The target is a helix-turn-helix type 3 domain protein from Candidatus Magnetomorum sp. HK-1: MTSAQIQYELKRKGVSQKDIAKRCDVSATTISKVINHSMISHRIMKAIANAIDKDYKSVFSDYYENSV

The starting binder is a 125-residue nanobody: QVQLQESGGGLVQAGGSLRLSCAASGRAISLYDIGWFRQAPGKEREFVAAINWLLGDTKYVDSVKGRFTISRDNSKNTVYLEMNSLKPEDTAVYYCGAGRNDRRLWDPEGAYDYWGQGTQVTVSS

The two are predicted to dock like this:
Amino acid sequence: MTSAQIQYELKRKGVSQKDIAKRCDVSATTISKVINHSMISHRIMKAIANAIDKDYKSVFSDYYENSV
Amino acid sequence: QVQLQESGGGLVQAGGSLRLSCAASGRAISLYDIGWFRQAPGKEREFVAAINWLLGDTKYVDSVKGRFTISRDNSKNTVYLEMNSLKPEDTAVYYCGAGRNDRRLWDPEGAYDYWGQGTQVTVSS
């Protein structure tokens, strides 16, 4: 999924990037970097995908499909 | 703003199994911890198990470790408590609670703001 698609789904679910950051004990900048495909973190990718009710390998398919 | 509904309770013989469901509704439910508690007549509400919905981390009271499993299904907004090797002492009304207060998950007053109405579990010998 693109950064814009992820941000749309988060807004639709009522979940802010700051909310995810607090639950993950990281900065909001860290969440933003993972959403924008600027950082790789399996833990944060899974949290973002769970927040939008999707499979994390599907959400971040550009990374995970190349790792098969 | 969060609503919780328990189901799956009933009568079962000792050694049997049940699966409880906690159907959750409300915005941003993935930001909540969901806990299962139980209360027998004349006793205080007792912690059983909890899950951090977003991260999937779990906690159990020692007396249910290896017998009970808490899990979540994001597509159904539902948390499950699978109860195996049931004993008569597991007989209680089981409640699910939801909170995001960053407090001890075994503390029903501190960690949880929303509660279901409960489901009866009865284990006969």

Residues are numbered sequentially along each chain, without an antibody numbering scheme. The site on the target spans helical residues K11 to K13, D19, I20, K22 to C24, A47, N50 and A51, plus G14 and V15 in a loop.

The nanobody begins with contacts from each of its binding loops. In CDR1, L31 rests on target V15 and D19 and makes a backbone hydrogen bond to target R23, with which D33 forms a salt bridge. In CDR2, L54 sits against target I20, R23, A47 and A51, with a backbone hydrogen bond to target N50. In CDR3, R100 pairs with target D19.

Every structure here, and every gain, loss or tie, is a computational estimate rather than a measurement. Each candidate changes the binder in the best design so far and is compared with that design.

What do R27N, L31F and Y32W do in CDR1?

Result: The modelled interface deteriorates, and the candidate cannot be placed reliably. Binder R27 and Y32 only brush the target, whereas L31 lies snugly on target V15 and D19. A rigid phenyl ring may fit there less well than leucine, though the changes are not tested separately.

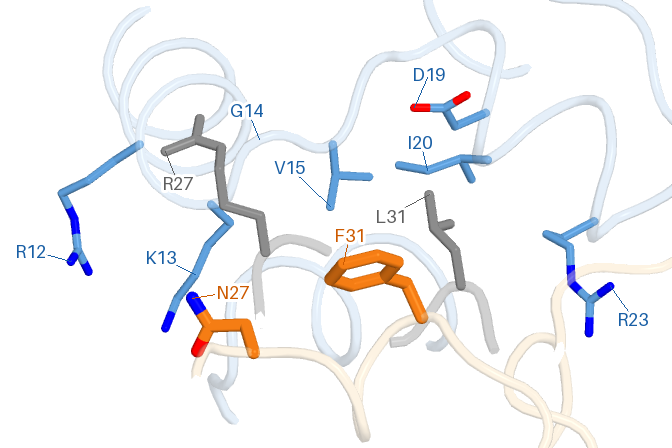
L31F and R27N near target K13, V15, D19 and R23, with old side chains gray, new ones orange and target residues blue. In every panel, a dashed line is a polar contact in that particular model; some don't hold up in repeat predictions, and the text doesn't count them.

How does the binder fare with D33M, L54P and R100E, one change in each loop?

Result: Predicted affinity is far lower, with no dependable pose. Glutamate at 100 would face the like charge of target D19, and proline at 54 constrains a backbone that hydrogen-bonds to target N50. Either could be costly. Methionine also cannot make binder D33's salt bridge, but its share is unknown.

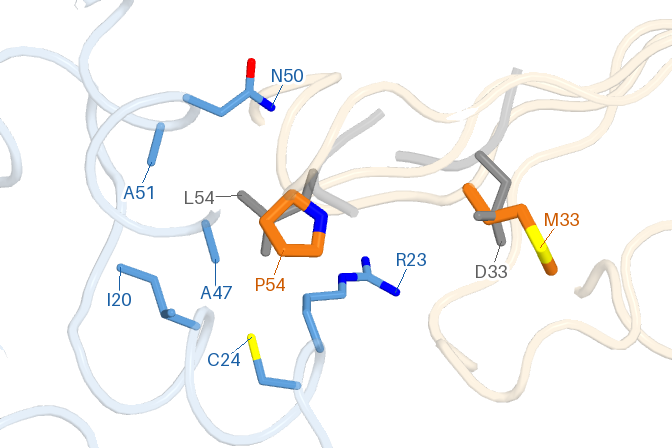
L54P and D33M with target I20, R23, A47 and N50.

What about Y32T, L54V and L55R?

Result: The candidate scores far below the starting design, and its position is uncertain. Valine is hydrophobic but shorter than leucine, so it may not reach target I20, A47 and A51. Arginine at 55 also brings positive charge toward target R23 and R43, which binder L55 grazes.

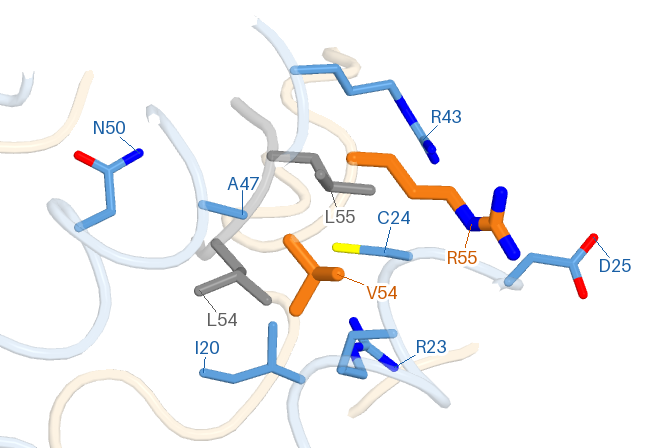
L54V and L55R with target I20, R23, R43 and A47.

What follows from R27K, L31R and D33S?

Result: These changes are predicted to impair binding severely, and no clear pose emerges. Lysine keeps the charge at 27, while serine removes the acid at 33. L31R is a plausible culprit, since it replaces hydrophobic contact on target V15 with a positive charge beside target R23.

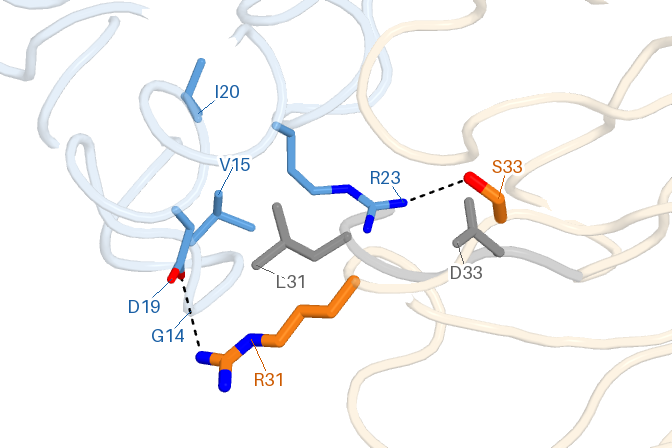
L31R and D33S with target V15, D19 and R23.

Next come S30W, L31N and N52Y. How do they compare?

Result: The modelled interface deteriorates sharply, leaving the binder without a settled position. Asparagine is near leucine's size but polar, probably a poor partner for target V15. Large rings also replace binder S30 and N52, small residues at the edge of the contact, and may crowd it.

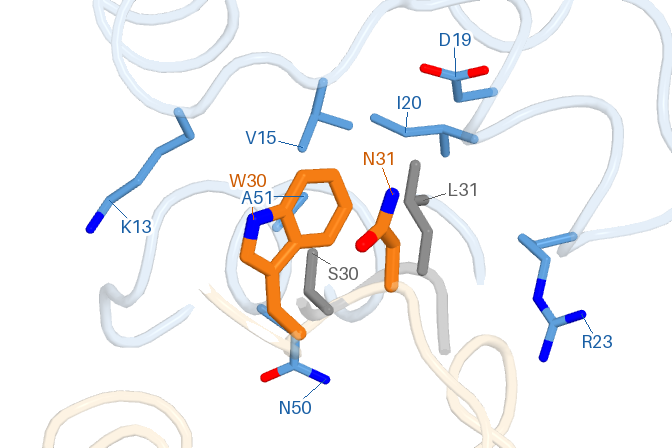
S30W and L31N with target V15, R23, N50 and A51.

What happens with R27H, Y32I and L54D?

Result: The candidate is far inferior by the score and yields no trustworthy complex. Binder positions 27 and 32 make only light contact beforehand. Aspartate at 54, however, would put a charge against target I20, A47 and A51, and shedding its surrounding water there is likely expensive.

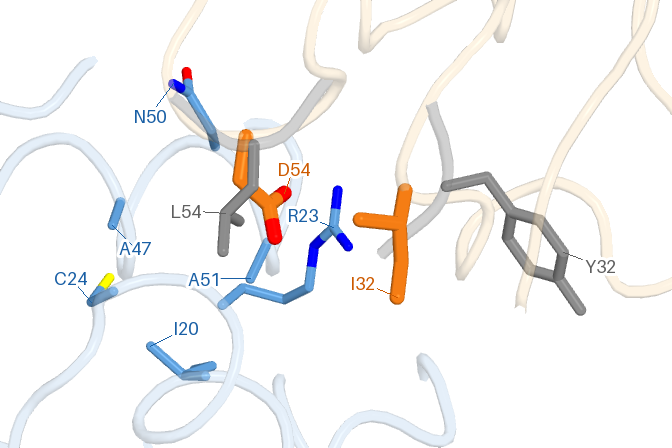
L54D and Y32I with target I20, R23, A47 and A51.

Where do W53L, D102P and P108R lead?

Result: The modelled interface improves, making this the best design so far. None of the replaced residues has a steady contact. Now binder P102 lies against target K22, L53 grazes target N50, and R108 stays clear. The unchanged binder R72 also gains a salt bridge with target D53. Proline may offer lysine's hydrocarbon stem a surface while stiffening CDR3, but the credit belongs to the set.

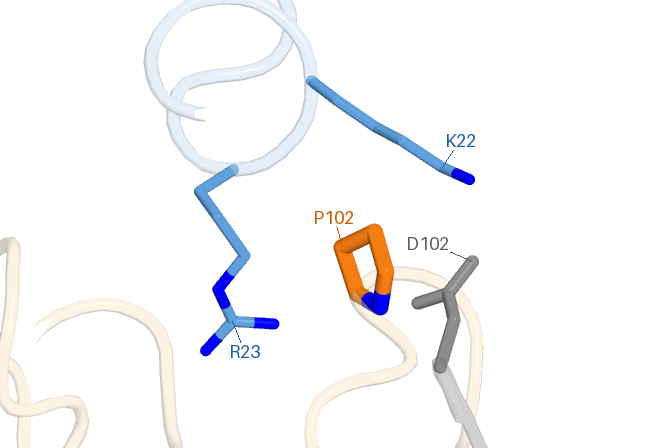
D102P with target K22 and R23.

With those changes in place, what do L55H, N101L and P102Y do?

Result: Predicted affinity falls steeply, and the pose becomes unreliable. In the best design so far, binder L55 leans on target C24 and R43, P102 meets target K22, and N101 skims target R23. Histidine is more polar than leucine, and tyrosine is bulkier than proline and frees the backbone, so both flanks of the interface may suffer.

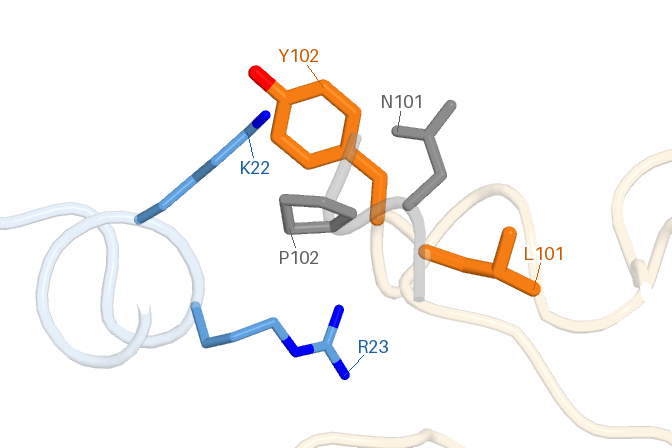
P102Y and N101L with target K22 and R23.

How about A28S, L31A and L53F?

Result: The candidate scores well below the best design so far and cannot be positioned with confidence. Binder A28 and L53 make only glancing contacts. Alanine at 31 removes most of the side chain covering target V15 and D19, which seems the likeliest loss.

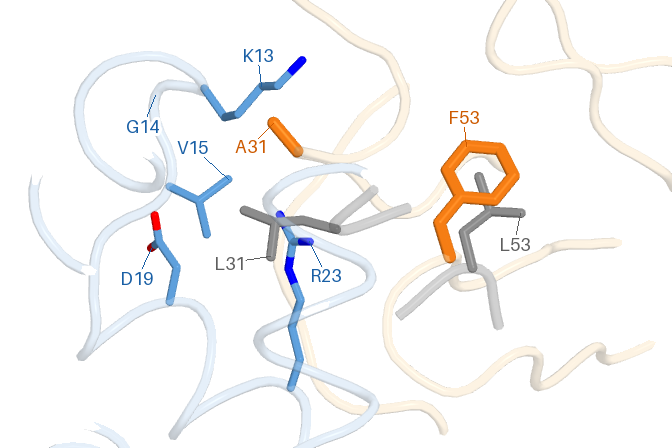
L31A and L53F with target V15, D19 and R23.

What is the effect of S30L, L54I and L55E?

Result: The modelled interface deteriorates badly, with no convincing pose. Isoleucine has leucine's atoms but branches nearer the backbone, so shape may matter in the patch around target I20 and A47. Yet glutamate also replaces binder L55 against target C24 and R43, and position 30 grows, so isoleucine cannot be singled out.

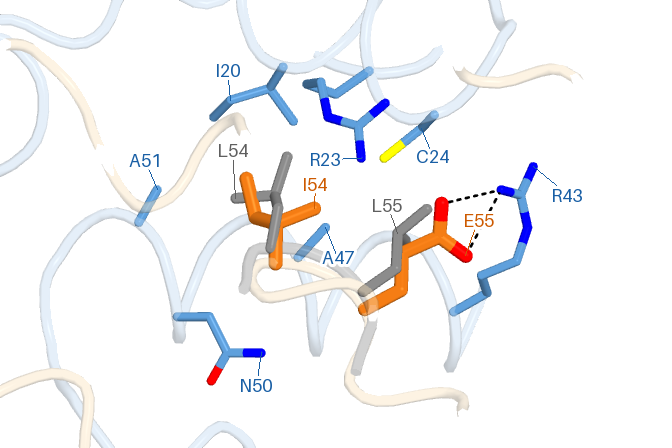
L54I and L55E with target I20, C24, R43 and A47.

What comes of I29L, G99N and R103D?

Result: The changes are predicted to improve binding, and all are carried forward. Binder R103 only brushes target D25, whereas D103 forms a salt bridge with target K22, a natural match of charges. Binder N99 lightly touches target R23, and position 29 still has no steady contact. Elsewhere, binder R27 gains a hydrogen bond to the backbone of target R12, and binder A28 bonds backbone to backbone with target K13. The gain may come from both loops.

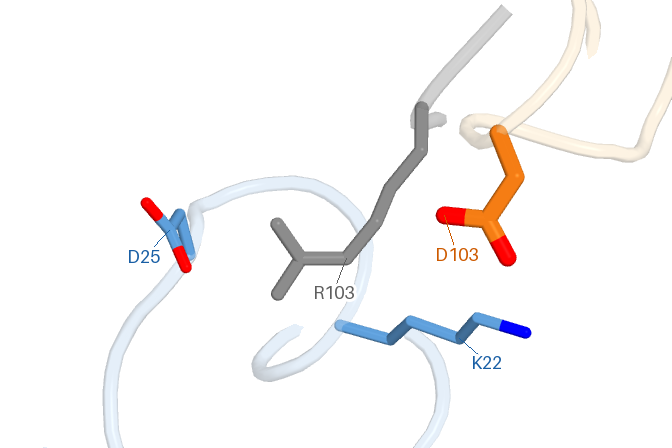
R103D with target K22 and D25.

How does this design respond to A28L, N52Q and L53P?

Result: It becomes much inferior by the score, and its placement is doubtful. Leucine at 28 could in principle keep the backbone bond to target K13, but its bulk may hold the chains apart. Binder N52 and L53 hardly touch the target, although proline could reshape the loop just before L54.

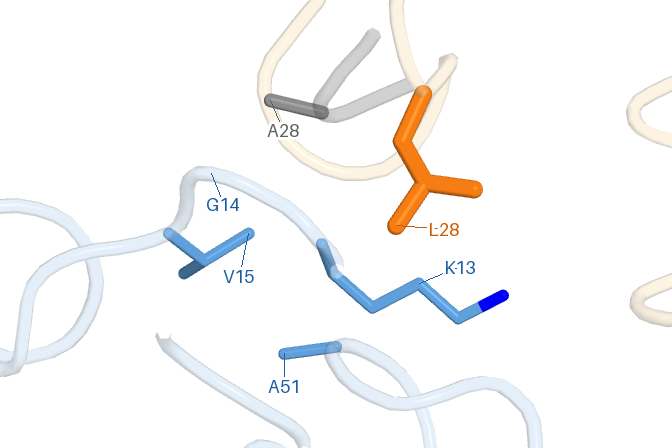
A28L with target K13, G14 and V15.

What do D33L, L54W and D103Q bring?

Result: Predicted affinity is much lower, and the model finds no firm pose. Tryptophan may be too large for leucine's place among target I20, R23, A47 and A51. The acids paired with target R23 and K22 also become neutral, and their individual effects cannot be separated.

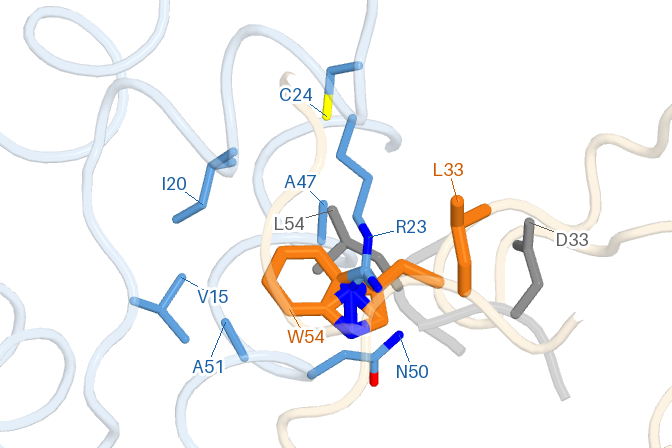
L54W and D33L with target I20, R23, A47 and A51.

And A28W, L31V and L54Y?

Result: This candidate scores far below the best design so far, without a reliable pose. Binder L31, now touching target V15, D19 and R23, gets shorter, while L54 becomes a large ring. Tryptophan adds bulk beside the backbone bond to target K13. Poor fit at any of these spots could explain the drop.

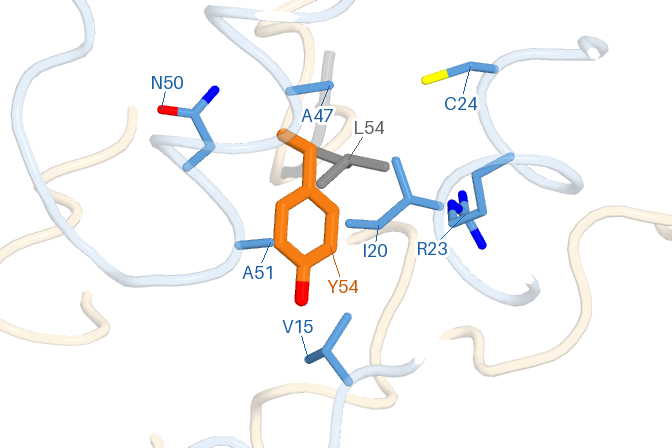
L54Y with target I20, R23, A47 and A51.

What happens under L53P, L55F and R100S?

Result: The set is predicted to impair binding greatly, and the arrangement of the complex is unresolved. Binder R100 holds a salt bridge to target D19 and, by now, a backbone hydrogen bond to target R23. Serine cannot replace that charge. Proline and phenylalanine, at lightly contacting positions on either side of binder L54, may also disturb its seating.

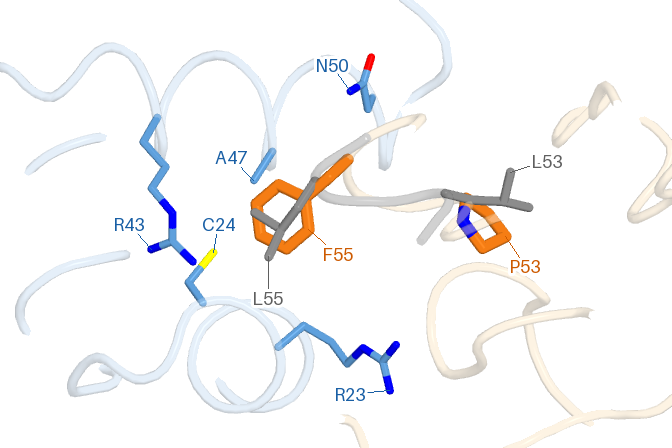
L55F and L53P with target C24, R43, A47 and N50.

How do L31G, Y32R and L54A fare?

Result: The modelled interface deteriorates heavily, and no pose is credible. Trimming both leucines removes much of the surface that covers target V15, I20, A47 and A51. Arginine at 32 may add repulsion near target R23.

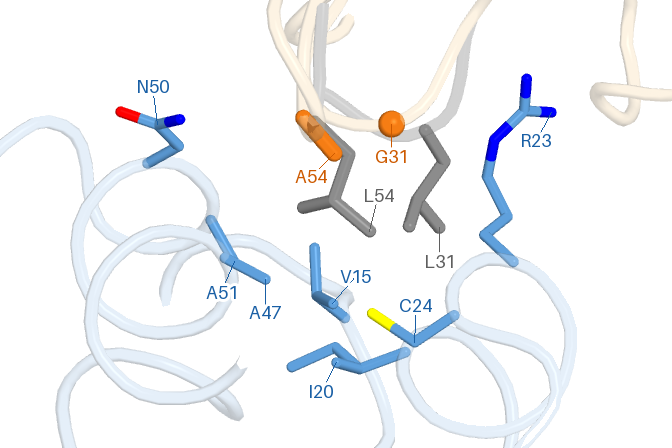
L54A and L31G with target V15, I20, A47 and A51.

What about D33T, N52S and L105R?

Result: Predicted affinity is higher, and the changes are kept. Binder position 33 loses its salt bridge to target R23, position 52 loses its faint contact with that residue, and 105 has no steady contact before or after. Binder R100 even comes close to the like charge of target R23. The contacts do not explain the gain, but they show that this design can do without the D33 salt bridge.

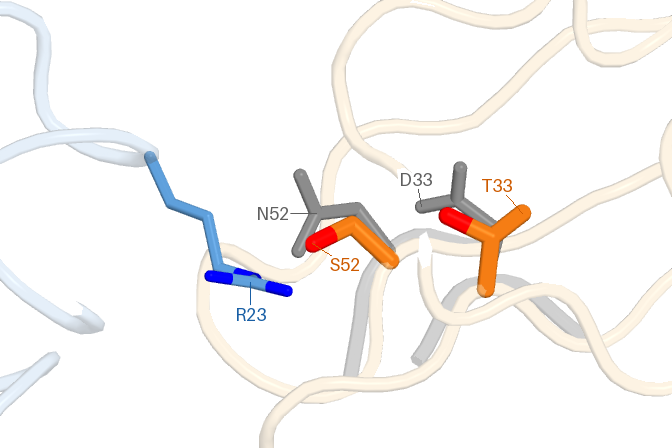
D33T and N52S with target R23.

That last candidate is the best overall. It scores far above the start, has a confidently predicted interface, and carries I29L, D33T, N52S, W53L, G99N, D102P, R103D, L105R and P108R.

Its sequence is: QVQLQESGGGLVQAGGSLRLSCAASGRALSLYTIGWFRQAPGKEREFVAAISLLLGDTKYVDSVKGRFTISRDNSKNTVYLEMNSLKPEDTAVYYCGANRNPDRRWDREGAYDYWGQGTQVTVSS

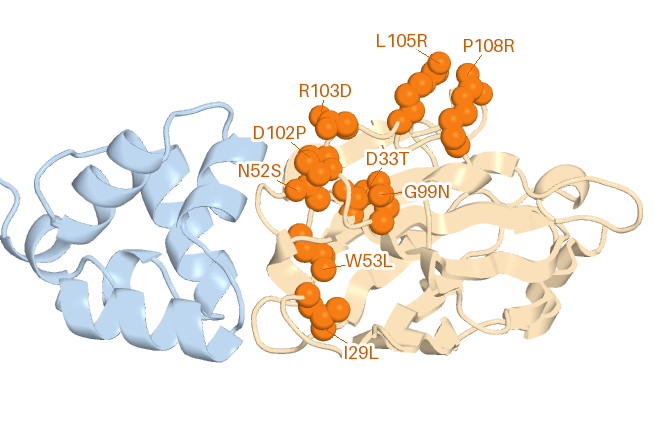
The final complex, with the target pale blue, the binder pale orange and side chains that differ from the start as orange spheres.

So what does this target want? The predictions favor leucine at binder position 31, over target V15, D19 and R23, and at 54, against target I20, R23, A47 and A51. These positions also make backbone hydrogen bonds to target R23 and N50, respectively. Every candidate replacing either leucine does worse, even with a similar hydrophobic residue, although other changes always come along.

In CDR3, the predictions favor charges matched to the target, with arginine at 100 for target D19 and aspartate at 103 for target K22, plus a compact proline at 102 against target K22 and R23. A small alanine at binder position 28 appears to suit the backbone pairing with target K13, and leucine remains the preferred residue at 55. An acid at 33 is optional.

The patterns to avoid are shrinking, enlarging or adding polarity to the central leucines, removing the positive charge at 100, and putting proline at 53 or 54. The predicted gains come from sets of changes that leave the leucines and R100 in place and rework the positions around them.